# Minibinder mutations against a DUF952 domain-containing protein

The target is a DUF952 domain-containing protein from the Terrabacteria group.

Target sequence: MKLTRTIFHITTRREWERALGQREYRAQSLEREGFIHCSTPSQILAVAEAFFSGHRGLVLLCIDPARLTSPLFYEGPEDYSYGYFPHVYGPVNLEAVSAVLPFDPGPDGRFHLPEGVPK

Starting binder: MEELSAFQVLIIYLYDLLRAARKRGDSPEEVLEQVIEFLEEAQESSGPFQNEEQYQEFLKIVRDYFASQQ

In silico complex, binder last:
Amino acid sequence: MKLTRTIFHITTRREWERALGQREYRAQSLEREGFIHCSTPSQILAVAEAFFSGHRGLVLLCIDPARLTSPLFYEGPEDYSYGYFPHVYGPVNLEAVSAVLPFDPGPDGRFHLPEGVPK
Amino acid sequence: MEELSAFQVLIIYLYDLLRAARKRGDSPEEVLEQVIEFLEEAQESSGPFQNEEQYQEFLKIVRDYFASQQ
Repeated sequence: MKLTRTIFHITTRREWERALGQREYRAQSLEREGFIHCSTPSQILAVAEAFFSGHRGLVLLCIDPARLTSPLFYEGPEDYSYGYFPHVYGPVNLEAVSAVLPFDPGPDGRFHLPEGVPK
Repeated sequence: MEELSAFQVLIIYLYDLLRAARKRGDSPEEVLEQVIEFLEEAQESSGPFQNEEQYQEFLKIVRDYFASQQ
């Protein structure tokens, strides 16, 4: 059976540690927008540049979509055609997080996919 | 359009924010506050606009949203 590709979510180490205590991960967007913003491999670096440039203490949550218990939809505006983004409509159960990788900018100030990203 | 830019991500996220606000039926004042907060978060990162054209594109999307309300 073909599984869907890993999706990503950027958060802080502090927020991830909170999720470990709570036994699930919640982002602020869940309350405000009803879903957690995630990214495909081709989207994640642009997202990092847009919202996380200059920030440190970041981790990359690598999420296996087949193990999510919350609904996943790929969504985007019809009249702004830059691809659909994965949106998780609920908390991320910890079993779906296959890796948690450091994700600070490199020495050049730019983000790069870290080693250890699941395929 | 094979390479996604940071500005394009910002615009996509703006559309997501406005769509969610419409679904909730947020007041114009609540939507404006959310847009301002969104801009402040993006500005903390890299600044949202590299040129006047990007700024005007952002403004058009926001103006069109409010024009579509009564």

Every structure and mutational effect below is inferred by computation, not measured.

## 1. Glu44Ile and Glu57Arg

Glu44Ile with Glu57Arg versus the starting binder, the current lead: predicted binding favors the lead. Glu44, in binder helix 2, grazes target Ser53 and His55, whereas isoleucine makes no lasting contact. In helix 3, Arg57 gives up the glutamate's hydrogen bond to target Tyr80. Either loss could matter.

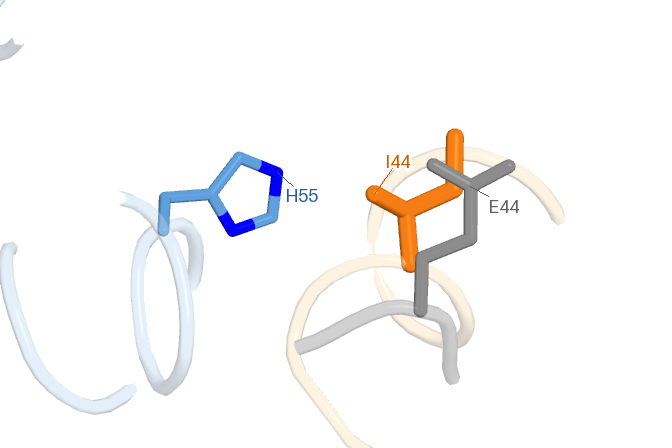
Glu44Ile beside target His55, with the old side chain gray, the new one orange and target residues blue. Each close-up shows one of several predicted models, with close polar atoms joined by dashes; the description keeps to bonds found in a majority of the models.

## 2. Leu4Trp and Tyr13Ile

Under Leu4Trp and Tyr13Ile, predicted binding is much worse. In the lead, Leu4 of the N-terminal loop rests against target Gln43, Ala46 and Phe85, and Tyr13 of helix 1 against target His37, Phe51 and Phe85. The mutant cannot be placed reliably, so neither the bulky tryptophan nor the shorter isoleucine can be singled out.

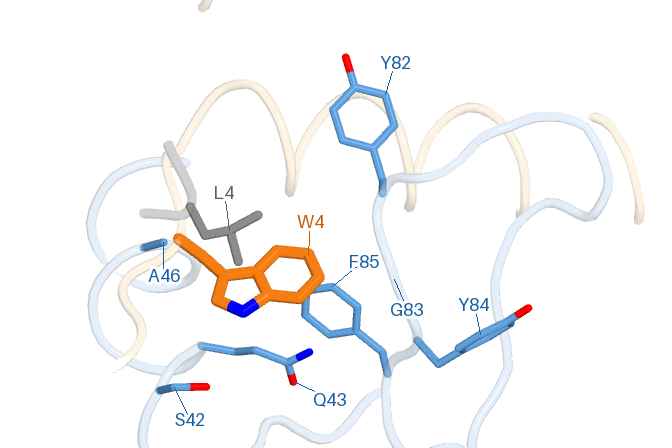
Leu4Trp amid target residues including Gln43, Ala46 and Phe85.

## 3. Phe38His

Phe38His is expected to make the binder far inferior to the current lead. Both rings reach from helix 2 to target Phe51, but the mutant loses links elsewhere, including the salt bridge from binder Glu37 to target Arg32. Histidine is probably too polar for this spot.

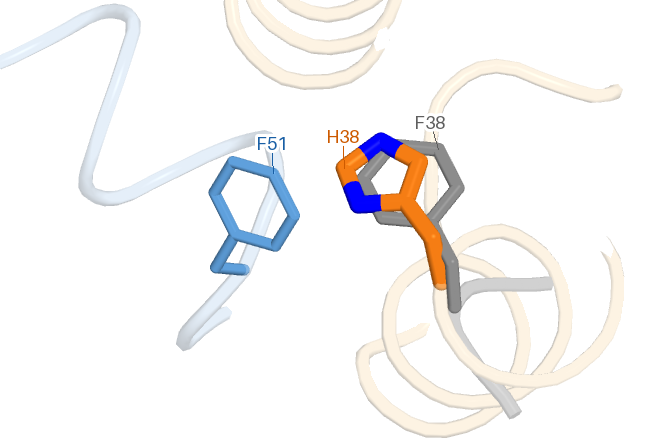
Phe38His next to target Phe51.

## 4. Tyr15Lys and Gln34Tyr

With Tyr15Lys and Gln34Tyr, the modelled association improves, and this mutant becomes the current lead. Lys15 in helix 1 keeps the tyrosine's contacts with target Pro77 and Tyr80 and adds a salt bridge to target Asp79. In helix 2, Tyr34 lies against target Arg32, which glutamine only brushed. Charge pairing, the broad ring or both may help.

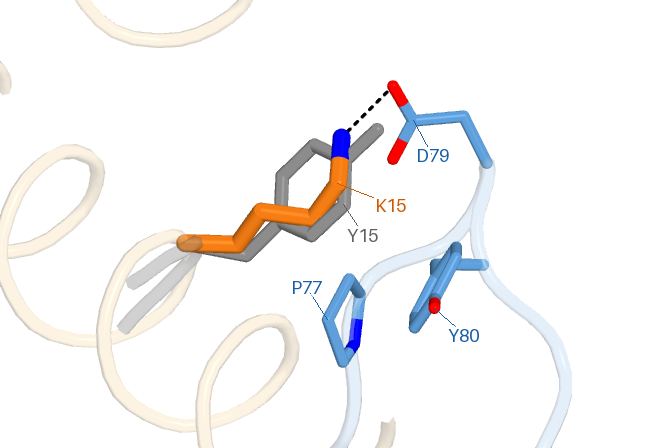
Tyr15Lys with target Pro77, Asp79 and Tyr80.

## 5. Tyr13Gln

For Tyr13Gln, the prediction is essentially unchanged affinity, and the lead stays. Glutamine still meets target His37 and Phe51 but lacks the tyrosine's contacts with target Val47 and Phe85. An aromatic ring appears dispensable here.

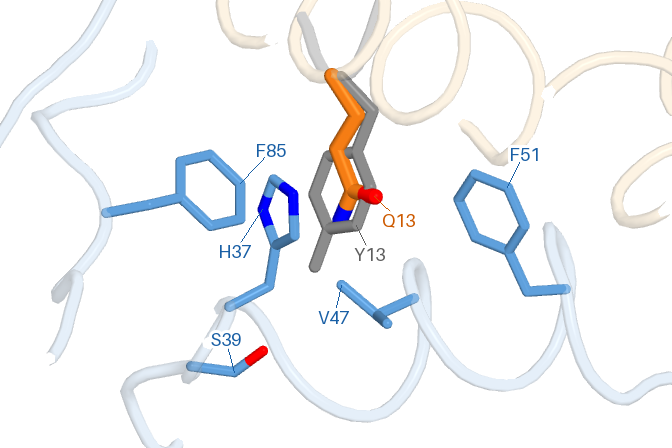
Tyr13Gln with target His37, Val47, Phe51 and Phe85.

## 6. Val9Leu and Glu37Ala

Val9Leu with Glu37Ala versus the current lead: a large predicted advantage to the lead. Leu9 in helix 1 retains valine's hydrophobic patch on the target (Ala46, Val47, Ala50 and Phe51) and also reaches Phe85, but binder Leu4 slips off target Gln43 and Ala46. Ala37 in helix 2 cannot form the salt bridge to target Arg32. Crowding and lost charge are both plausible causes.

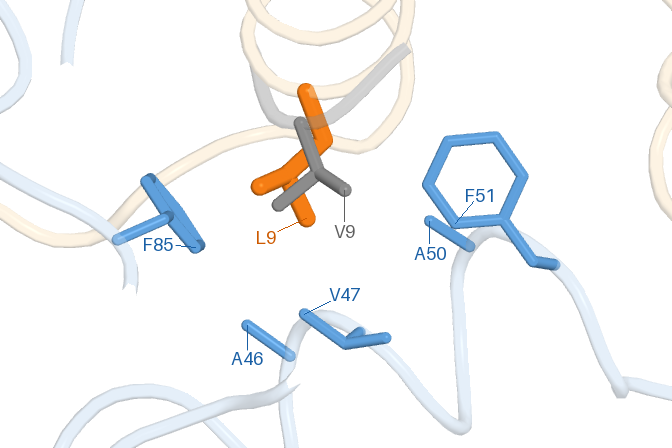
Val9Leu against target Ala46, Val47, Ala50, Phe51 and Phe85.

## 7. Phe38Arg

Under Phe38Arg, computed binding is much worse. The contact with target Phe51 disappears, and arginine finds no stable replacement. Like histidine, it brings polarity to a position that seems to need a hydrophobe, and its charge may be unwelcome near target Arg32.

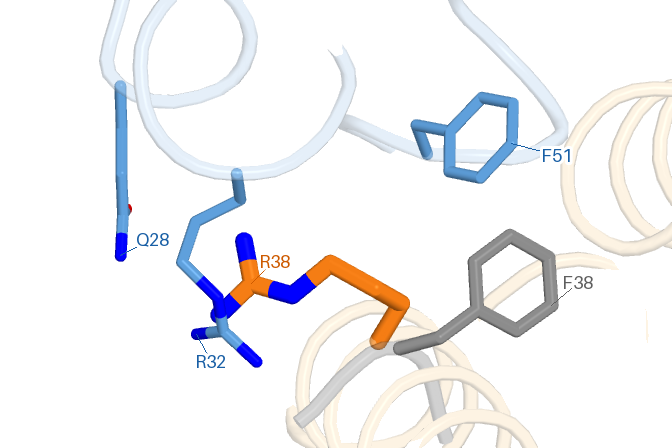
Phe38Arg near target Gln28, Arg32 and Phe51.

## 8. Tyr13Leu and Ser45Asn

Tyr13Leu and Ser45Asn are predicted to leave the binder far behind the current lead, with no trustworthy bound structure. In the lead, Ser45, in the loop after helix 2, hydrogen-bonds to the target backbone at Glu49, Ala50 and Ser53. Asparagine may fit there poorly, though leucine replacing the tyrosine beside target His37 and Phe51 could also be responsible.

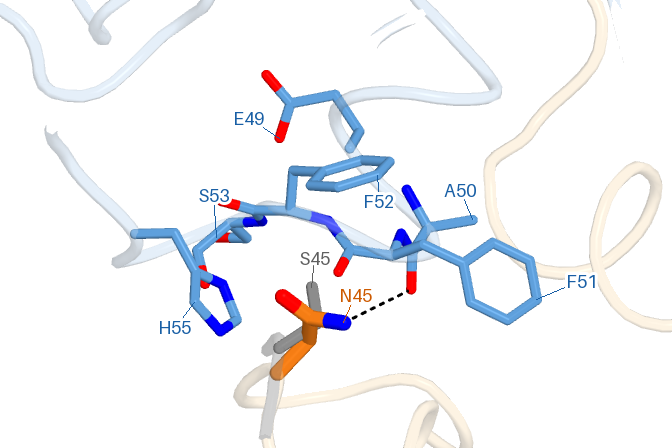
Ser45Asn beside target Glu49 through Ser53 and His55.

## 9. Leu4Pro and Ile11Tyr

With Leu4Pro and Ile11Tyr, the predicted association deteriorates. Pro4 keeps only target Gln43 of the leucine's partners. In helix 1, Tyr11 trades isoleucine's contact with target Tyr80 for a glancing one with Asp79, and binder Lys15 loses its salt bridge. Both mutations reduce nonpolar contact, a possible explanation.

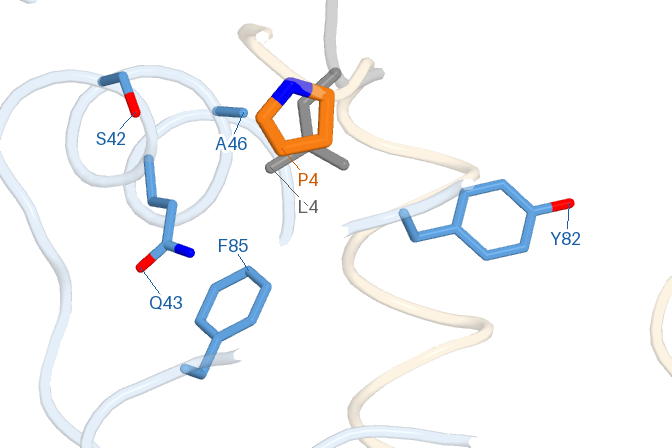
Leu4Pro near target Gln43, Ala46 and Phe85.

## 10. Lys15Asp and Ala20Pro

For Lys15Asp with Ala20Pro, the prediction is a large loss of affinity, and the mutant's placement is uncertain. Aspartate puts a negative charge where lysine paired with target Asp79. Proline, replacing an alanine that touches target Glu33, may also distort helix 1.

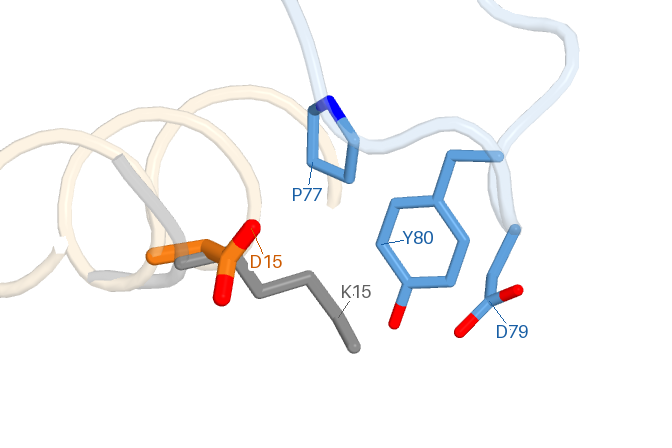
Lys15Asp with target Pro77, Asp79 and Tyr80.

## 11. Phe38Leu

Phe38Leu versus the current lead: the predicted advantage goes to the mutant, which takes over as lead. Leucine keeps the contact with target Phe51, while binder Leu4 gains target Tyr82, Asp16 meets target His87, and Arg24 hydrogen-bonds to the target's Glu31 backbone. Unlike histidine and arginine, leucine is nonpolar, and its smaller size may let the binder settle better.

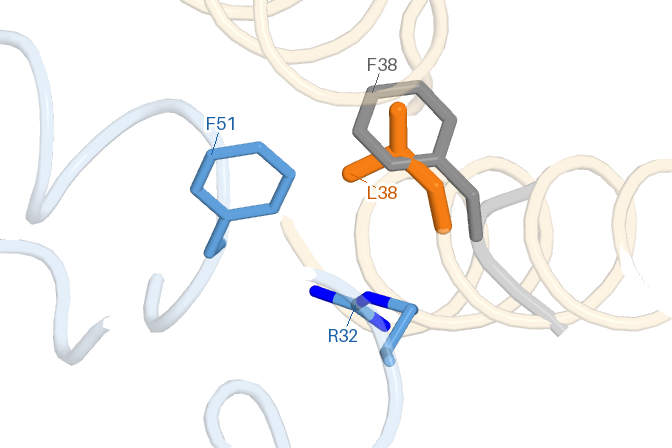
Phe38Leu with target Arg32 and Phe51.

## 12. Glu41Met and Ser46Gly

Under Glu41Met and Ser46Gly, expected binding is much worse. Glu41 in helix 2 forms a salt bridge with target Arg32 and touches Phe51, and methionine sustains neither. In the following loop, glycine lacks the hydroxyl of Ser46 and loses its hydrogen bond to the target's Glu49 backbone. Both losses may contribute.

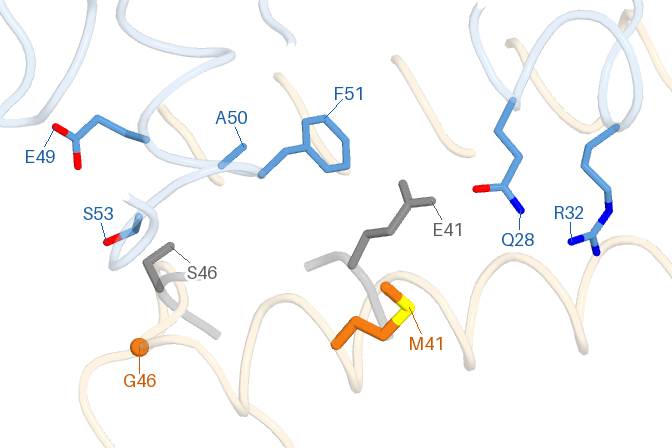
Glu41Met and Ser46Gly with target residues including Arg32, Glu49, Phe51 and Ser53.

## 13. Glu2Arg and Gln8Asp

Glu2Arg and Gln8Asp are predicted to make the binder superior to the current lead, and both are carried forward. Near the N-terminus, Arg2 just reaches target Tyr82, where glutamate had no regular partner. Asp8 in helix 1 keeps glutamine's hydrogen bond to target Tyr82 but leaves Tyr80. These contacts do not explain the gain.

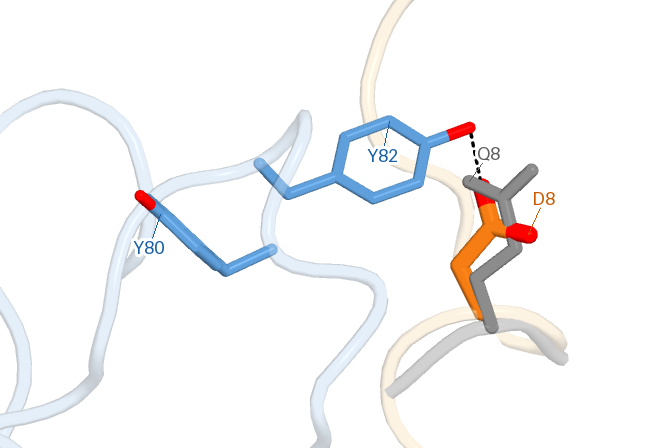
Gln8Asp with target Tyr80 and Tyr82.

## 14. Ser45Ala and Gly47Asn

With Ser45Ala and Gly47Asn, the computed association weakens, so the lead stays. Alanine still sits against target Phe51, Phe52 and Ser53 but loses serine's hydrogen bonds to the target backbone from Glu49 to Ser53. Binder loop position 47 stays clear of the target either way, making the missing hydroxyl the likelier cause.

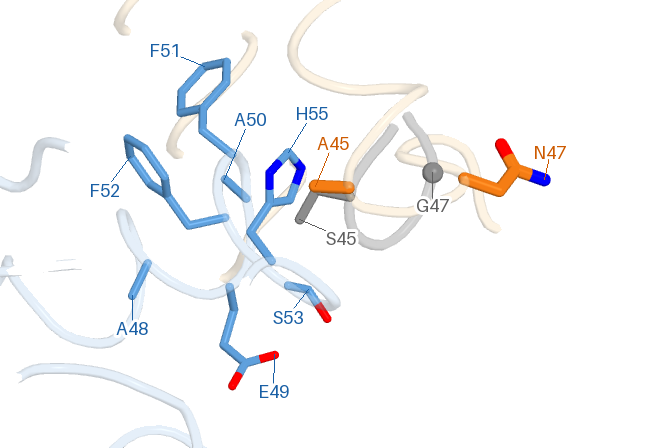
Ser45Ala and Gly47Asn beside target Ala48 through Ser53 and His55.

## 15. Tyr13Gln and Gln43Leu

For Tyr13Gln with Gln43Leu, the prediction is a loss of affinity. Gln13 preserves the contacts with target His37 and Phe51, and position 43 in helix 2 engages the target in neither form. However, binder Ser45 loses part of its hydrogen bonding. Tyr13Gln alone was neutral in an earlier lead, so Leu43 may be unsettling the nearby loop.

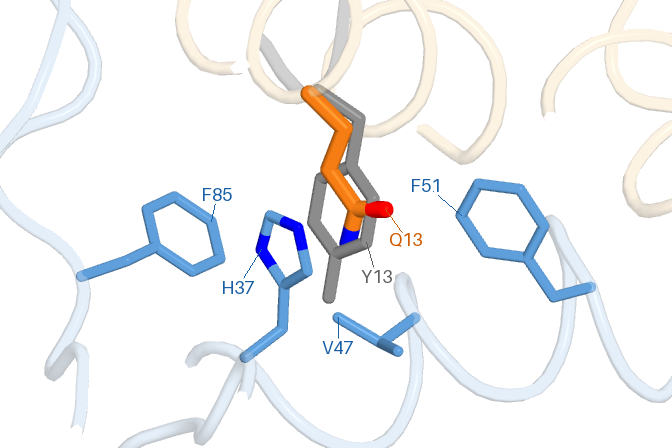
Tyr13Gln with target His37, Val47, Phe51 and Phe85.

## 16. Ala6Pro and Ser45Ala

Ala6Pro with Ser45Ala versus the current lead: predicted binding favors the lead. Pro6, early in helix 1, keeps alanine's contacts with target Glu49 and Ala50. Ala45 again forfeits the hydrogen bonds to the target backbone, which points toward the serine without clearing the proline.

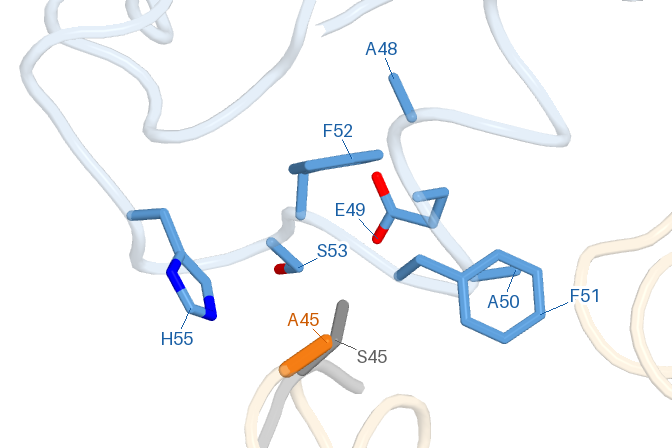
Ser45Ala beside target Ala48 through Ser53 and His55.

## 17. Glu44Ala

Under Glu44Ala, predicted binding is worse. The backbone hydrogen bond between this residue and target His55 is lost, and binder Ser45 and Ser46 shed hydrogen bonds too. Glutamate may help position the adjoining loop, consistent with the earlier Glu44Ile mutant.

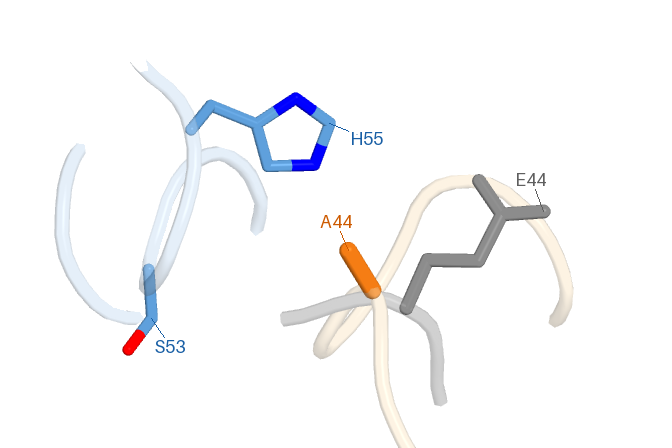
Glu44Ala near target Ser53 and His55.

## 18. Ala20His and Ser45Arg

Ala20His and Ser45Arg are expected to make the binder far inferior to the current lead. His20 leaves target Glu33 for Phe35 and Tyr89, hydrogen-bonding to the latter. Arg45 abandons serine's backbone network and touches only target Gly54. Arginine is probably too large for that niche, though His20 may share the blame.

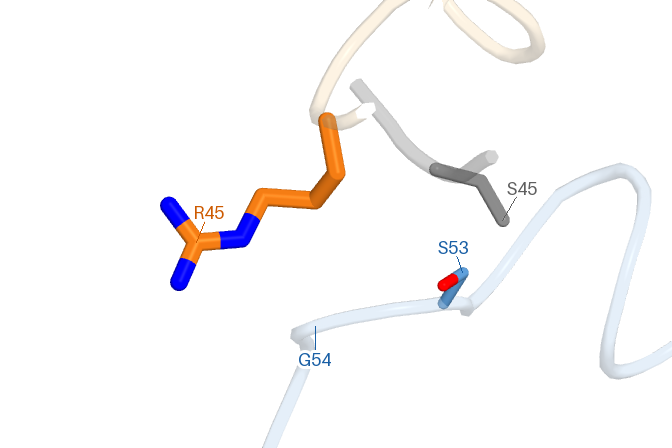
Ser45Arg near target Ser53 and Gly54, with the old binder laid onto the new pose.

## 19. Tyr13Arg and Glu37Leu

With Tyr13Arg and Glu37Leu, the modelled association holds about steady, and neither mutation is kept. Arg13 retains target His37 and Phe51 and adds a hydrogen bond to that histidine. Leu37 lies against target Arg32 without the salt bridge. Both may be tolerated, or a gain may offset a loss.

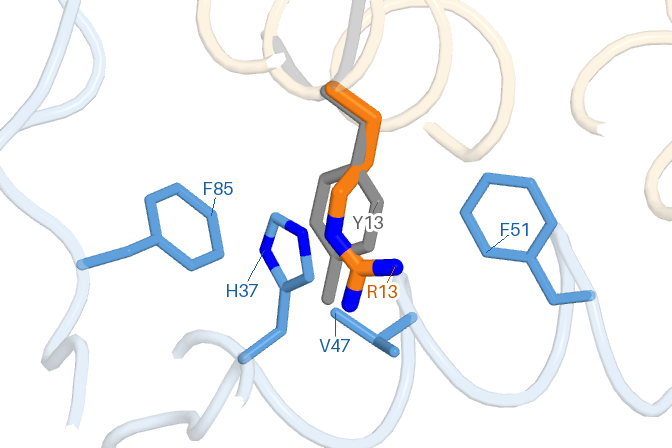
Tyr13Arg with target His37, Val47, Phe51 and Phe85.

## The final design and what the target wants

The best design is mutant 13, which carries Glu2Arg, Gln8Asp, Tyr15Lys, Gln34Tyr and Phe38Leu. It is predicted to bind far better than the starting binder, with a confidently modelled interface.

Final binder: MRELSAFDVLIIYLKDLLRAARKRGDSPEEVLEYVIELLEEAQESSGPFQNEEQYQEFLKIVRDYFASQQ

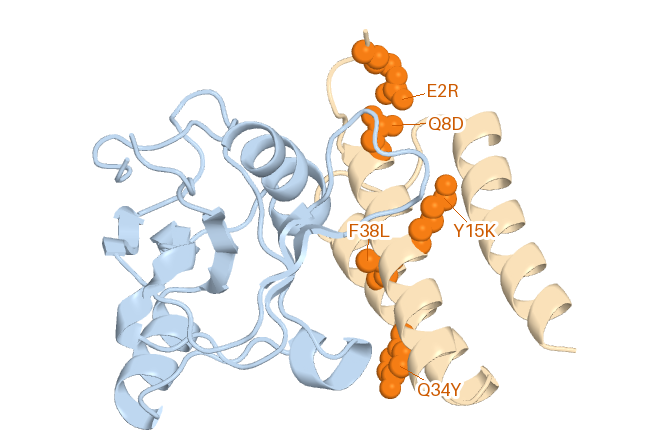
The final complex, with the target pale blue, the binder pale orange and side chains that differ from the start as orange spheres.

The predictions favor nonpolar side chains around target Phe51, notably binder Val9 and Leu38, with Leu4 beside target Ala46. At binder position 38, leucine beats phenylalanine, while histidine and arginine fare badly. Position 13 is more permissive, accepting tyrosine, glutamine or, alongside Glu37Leu, arginine.

They also favor binder Glu44, Ser45 and Ser46, which hydrogen-bond along the target from Glu49 to His55. Every mutant that replaces Ser45 does worse, although each carries a second mutation.

Target Arg32 is met by binder Tyr34, Glu37 and Glu41, though the Glu37 salt bridge appears replaceable. Along helix 1, the favored design sets Asp8 by target Tyr82, Lys15 by target Pro77 and Asp16 by target His87; the Lys15 salt bridge is not seen in the final model. The predictions argue against polar residues at binder position 38 and changes to the serine loop and, less directly, against extra bulk at positions 4 and 9, an acid at 15 or proline within helix 1.